# Side-chain changes in a minibinder against a DUF2299 domain-containing protein

Target, a DUF2299 domain-containing protein from Thermoprotei: MSIINVKYSYDELRRFIEEKIRSLRNELEFYESLLKMLERFGRVPERGEDRKFKEEVLALKDDEGNIVMTVTITPSRIKVVPLIKIDAEHELIKSYLTRFLDEKKSSSISRVSKYDIKLANGYVSEILIEGNFNEYFIIELEAALTYIINTISRS

Starting binder, 86 residues: MTLEEQAREIVEEIRDRLRELREEKGEVTDREIVKVITDLYPDLIEKGADEYKAALVGILNVVVSGKKSEEENYEAAIEALDEILG

In silico complex, binder last:
């Protein structure tokens, strides 16, 4: 009877499992803080029956209630406009955001067909995302943007 | 044309679009104010225009606060735009 053959020692297996548990706890904590932060997004009011298209505008606010970013969402296009200065060379833009979008672009169920992070004077001027978006992707994007803004604001 | 003059033209275009909406529909919604500003704000970033950008963010803060009616938000937006355009 040899299922998990002798490929791993007890200590190696234990460390692997402990690392996975830590990773899952970090992921849980990320989503829990994200739920708390989503209350900072304000839905821009839209008059009810005057609009028959599925376009939504979100406003991200800082802790003082000031708007710092708008997000315009349709099923196929998303436009993100920062209202504060975001350094285009910031690690969260170059690494975190692009990795998030690239992973969605390369997934077997691709939700992002392309994106463009536009720059002006060294700052992010807008982010354009094209794809086929569902509710889950929108939540993840809101989470990522909230994380970026909170991290940049605390620096 | 200078960057400042180009920036001014963008802010004037925002004001014109809001006025055109008012003329066509008799009202301008909060969402329309945000949309018009959001559509043109990125072009303004390229021009440097910090005072114009601050005024536009101020309009957005008032609109998204939810404290005023849509009529009051429109009037405040036009007044702020008239003020910065001189």

The site is made of strands and adjoining loops, drawn from target residues 55–85 and 119–126, and mixes hydrophobic, polar and charged side chains. Nothing here is measured: all structures and outcomes come from computational prediction. Each candidate carries one change in the binder's second helix and is compared with the reference, the best design so far. The first reference is the starting binder, which has no reliably modelled position on the target.

## 1. Y41F

With Y41F, the binder is predicted to bind the target less tightly. The change keeps the aromatic ring but removes the hydroxyl, and with it the side chain's ability to hydrogen-bond. Neither version docks convincingly, so the loss cannot be traced to a particular contact.

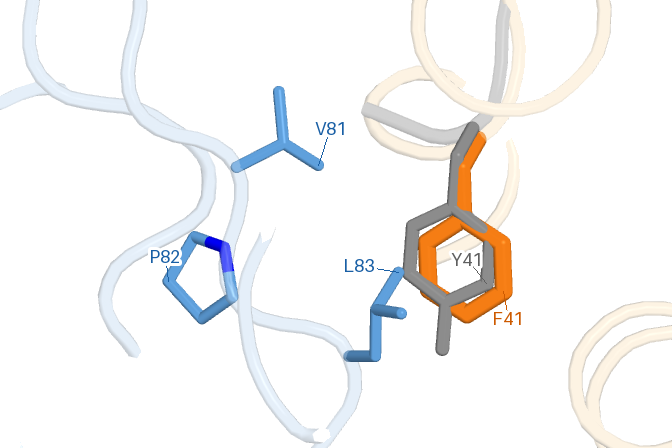
Y41F beside target V81, P82 and L83, with the old side chain in gray, the new one in orange and target residues in blue. The close-ups each come from a single predicted structure, whose polar contacts are dashed; the text counts only contacts that most of the models share.

## 2. I45F

Consider I45F. Relative to the reference, its predicted affinity is lowered. A branched aliphatic side chain gives way to a larger, flat ring, but the binder's placement remains uncertain and there are no dependable contacts to explain the result.

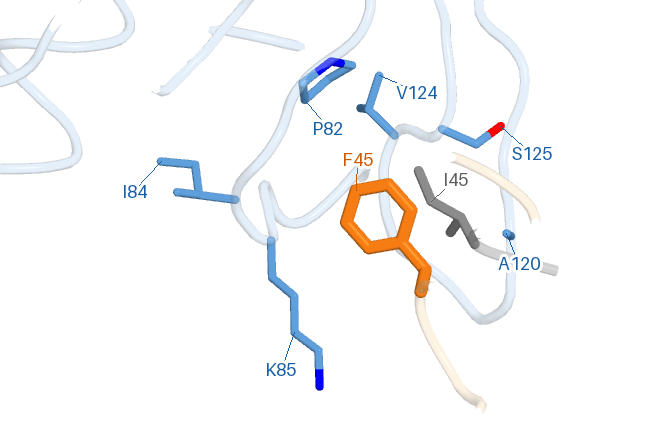
I45F with target P82, I84, K85, A120, V124 and S125.

## 3. T38D

T38D is a predicted loss for binding. Aspartate introduces a negative charge and is generally a poor fit for the middle of a helix. Either property could matter, but the complex is too uncertain to tell.

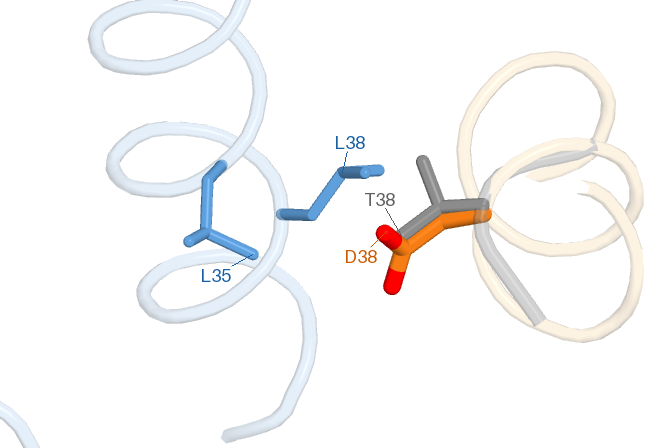
T38D with target L35 and L38, the old binder superimposed on the new pose.

## 4. D39S

The D39S variant's computed affinity sinks below that of the reference. Serine removes a carboxylate that could pair with a basic target residue, although neither model is reliable enough to show such a pair.

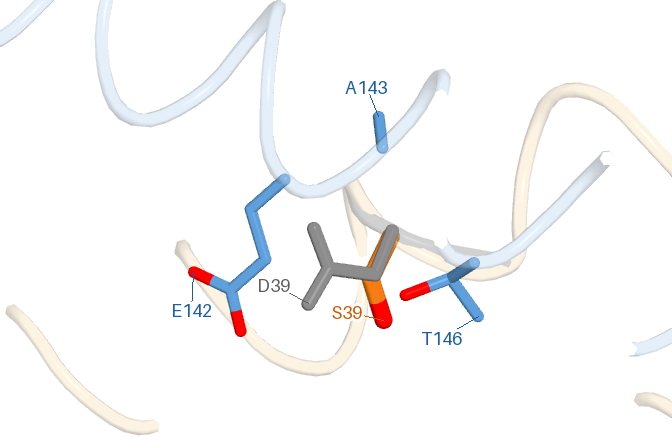
D39S with target E142, A143 and T146, the old binder superimposed on the new pose.

## 5. Y41L

The Y41L variant is expected to show weaker binding than the reference. Leucine gives up both ring and hydroxyl, and the binder again finds no settled position. Taken with Y41F, this suggests that hydrophobicity alone does not replace tyrosine here.

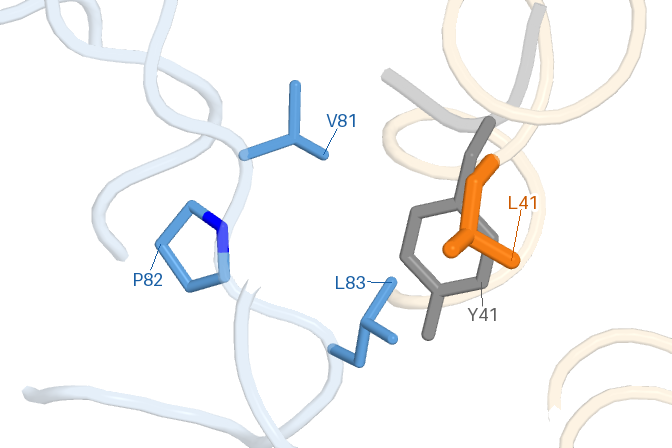
Y41L with target V81, P82 and L83.

## 6. I45M

Applied to the reference, I45M is roughly binding-neutral in the prediction. Contacts can now be assigned: the flexible methionine rests against target S125, and a backbone hydrogen bond links this position to target N121. They bring no clear advantage, and the starting binder remains the reference.

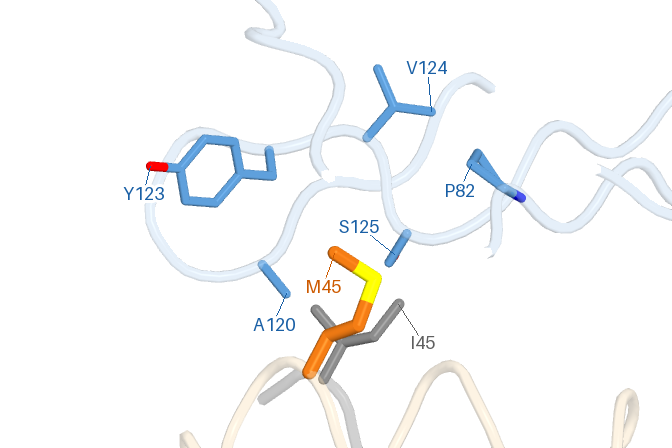
I45M with target P82, A120, Y123, V124 and S125.

## 7. V34I

With V34I, the binder is predicted to bind the target much more tightly. The valine version has no dependable pose, whereas I34 lies against V57 on a target strand. Isoleucine is longer by one carbon, and that extra reach plausibly makes a hydrophobic contact that helps seat the helix. V34I is carried forward as the new reference.

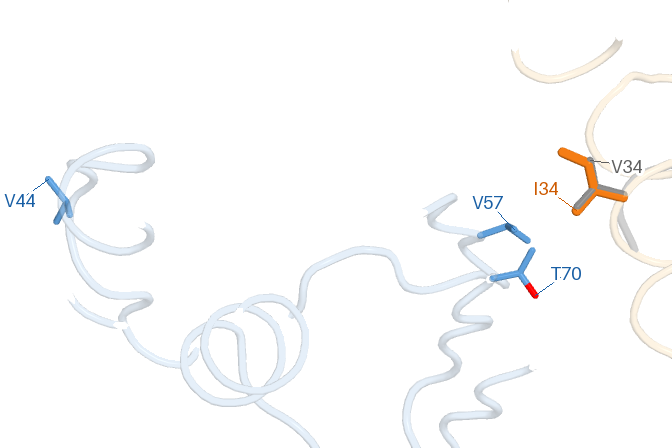
V34I with target V44, V57 and T70.

## 8. K35E

Consider K35E. The modelled affinity is lowered relative to the reference. Binder K35 lies along target E55 and forms a salt bridge with it; E35 loses both interactions and only grazes target T72. In the third helix, binder N61 also leaves target N66, and binder V64 loses its packing and backbone hydrogen bond with target K61. Replacing an attractive charge pair with like charges probably unsettles the wider interface.

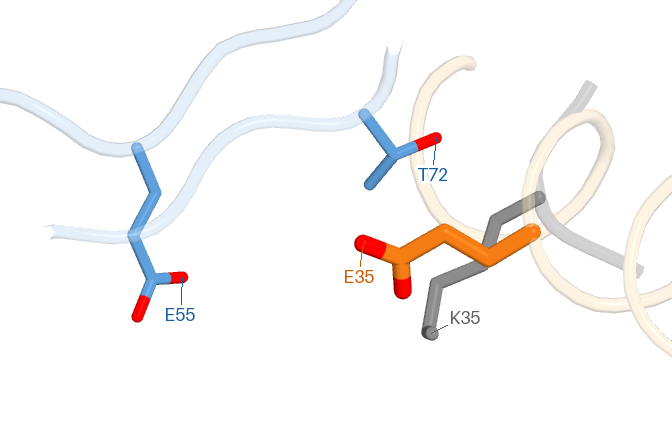
K35E with target E55 and T72.

## 9. E46K

E46K is a computed loss for binding. Binder E46 only brushes target A120 and N121, and K46 just brushes A120. Such marginal contacts do not account for the result, though a longer-range effect of reversing the charge is possible.

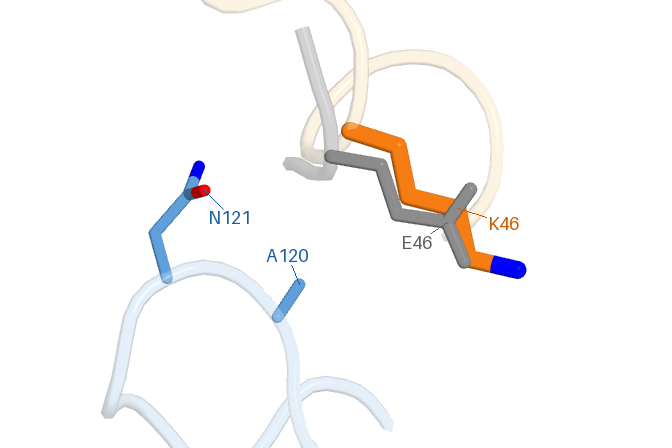
E46K with target A120 and N121.

## 10. I34E

The I34E variant's predicted affinity falls far below that of the reference. Binder I34 sits against target V57, but with glutamate the binder no longer docks reliably at all. A carboxylate is costly to strip of water and gains little from a valine neighbour, which likely explains the size of the loss.

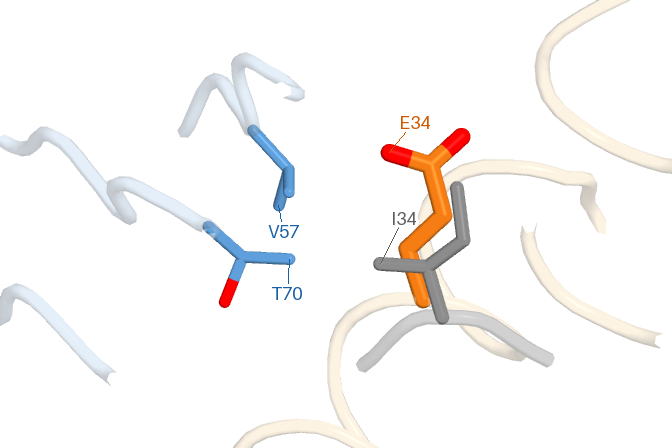
I34E with target V57 and T70.

## 11. I45W

The I45W variant is expected to show much stronger binding than the reference. Binder I45 contacts target A120 and S125. W45 keeps S125 and the backbone hydrogen bond to target N121, gives up A120, and spreads onto target I84, K85 and Y123. The broad indole appears to bridge separate segments of the target, outweighing a lost contact between binder N61 and target N66.

Added bulk or aromaticity is not a sufficient explanation, since phenylalanine is predicted to weaken binding and methionine to leave it level, although both are tested without V34I. I45W joins V34I in the reference.

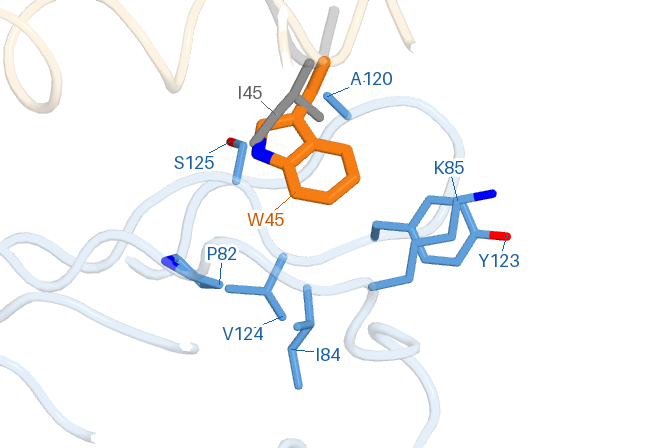
I45W with target P82, I84, K85, A120, Y123, V124 and S125.

## 12. P42R

Applied to the reference, P42R strongly disfavors binding in the model. Binder P42 nestles against target V81 and E126. Arginine keeps the E126 contact and adds a salt bridge to it, but leaves V81. Elsewhere, binder T38 gains a hydrogen bond to target T70 and binder W45 gains one to the backbone of target P82, while binder V64 separates from target A59.

The new polar interactions do not compensate. The compact proline ring probably fits this spot better than a long charged chain, and it may also shape the helix locally.

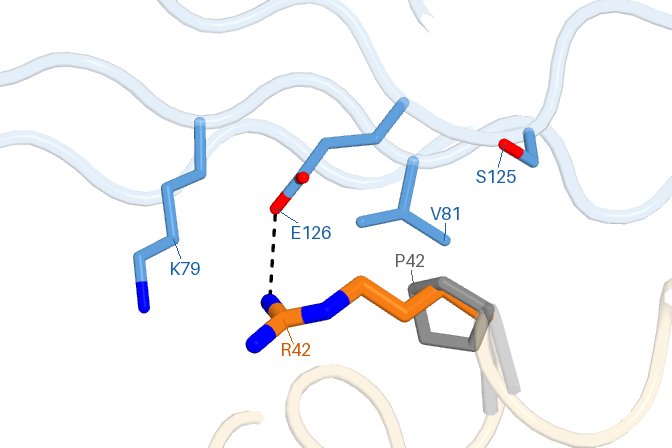
P42R with target K79, V81, S125 and E126.

## 13. T38S

With T38S, the binder is predicted to bind the target more tightly. Binder T38 presses against target T70 and V81; serine, which lacks the methyl group, instead hydrogen-bonds to T70. Binder I34 now also reaches target T70, and binder W45 picks up target A120. A smaller neutral side chain may let the helix settle closer, a reading compatible with the earlier setback for charged aspartate. The reference becomes V34I/T38S/I45W.

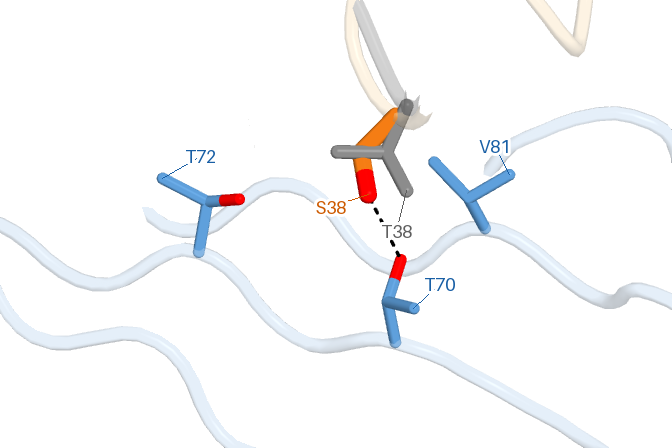
T38S with target T70, T72 and V81.

## 14. R31N

Consider R31N. Relative to the reference, the computed affinity is neither clearly raised nor lowered. Binder R31 only skims target E55, E56 and V57, forming no salt bridge with either glutamate. The shorter, neutral N31 rests on V57. This position seems to contribute little either way, and R31 is retained.

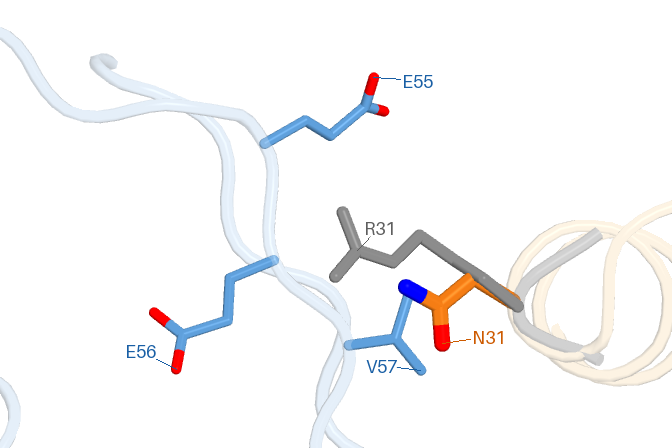
R31N with target E55, E56 and V57.

## 15. I34T

I34T is predicted to be about binding-neutral. Threonine preserves the contacts that isoleucine makes with target V57 and T70, presumably helped by its methyl group. The similarly sized valine does poorly in the starting binder, so shape alone is not the explanation; W45 and S38 may now hold the helix well enough for a shorter residue to serve. The reference keeps I34.

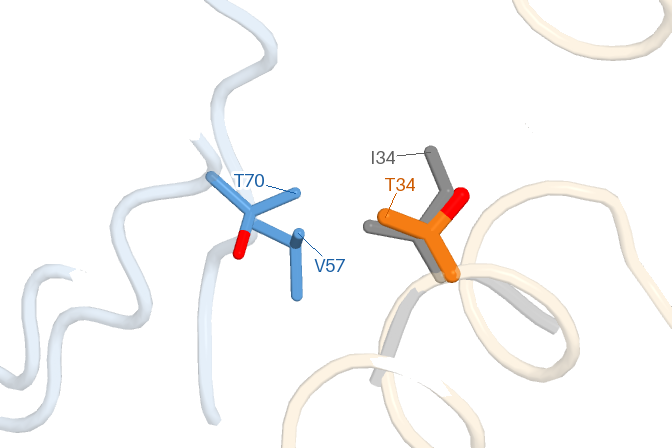
I34T with target V57 and T70.

## 16. I34S

The I34S variant's modelled affinity drops far below that of the reference. Serine loses target T70 and makes only glancing contact with target V57, while binder W45 loses target A120. Since threonine is tolerated in the same background, the likely problem is too little nonpolar surface to meet V57, rather than the hydroxyl itself.

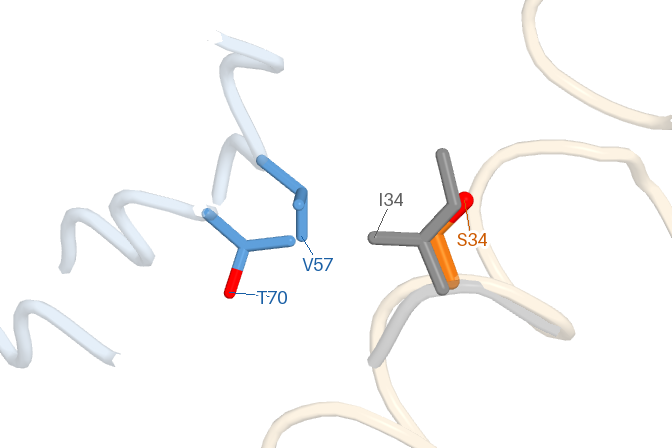
I34S with target V57 and T70.

## What the predictions favor at this site

The best design overall is V34I/T38S/I45W, which has a confidently modelled interface and is predicted to bind far better than the starting binder.

Final binder: MTLEEQAREIVEEIRDRLRELREEKGEVTDREIIKVISDLYPDLWEKGADEYKAALVGILNVVVSGKKSEEENYEAAIEALDEILG

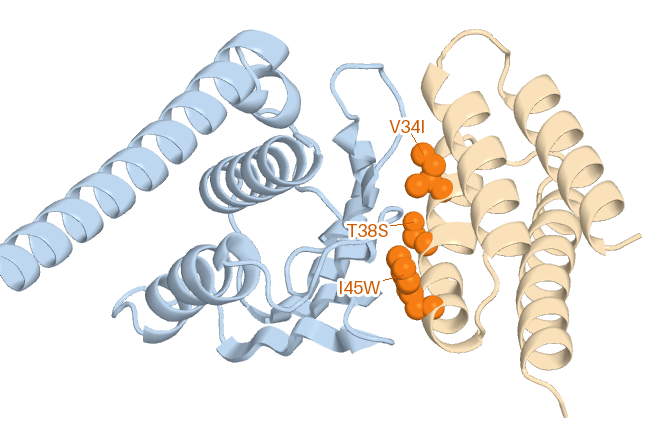
The final complex, with the target in pale blue, the binder in pale orange and the side chains that differ from the start as orange spheres.

The predictions favor an interface carried mainly by the binder's second helix. Position 34 needs an uncharged side chain that reaches target V57 and T70: isoleucine, or threonine in the final background. Position 45 does best with tryptophan, spanning target I84, K85, A120, Y123 and S125. Between them, a small serine at 38 hydrogen-bonds to target T70, and proline at 42 fits against target V81 and E126.

The final model also suggests why some original residues are worth keeping. Binder Y41 lies on target V81 and L83 and hydrogen-bonds to the L83 backbone, a combination that neither phenylalanine nor leucine side chains can offer. Binder K35 pairs with target E55, binder D39 pairs with target K79, and binder E46 rests on target A120. The third helix adds support that no candidate tests directly: binder L60 meets target I67 and L83, binder N61 hydrogen-bonds to the target I67 backbone, and binder V64 contacts target K61 and I67.

The predictions argue against glutamate or serine at 34, aspartate at 38, loss of the tyrosine at 41, charge reversal at 35 or 46, and removal of the charge at 39. They also warn against trading the close fit of proline at 42 for an arginine salt bridge.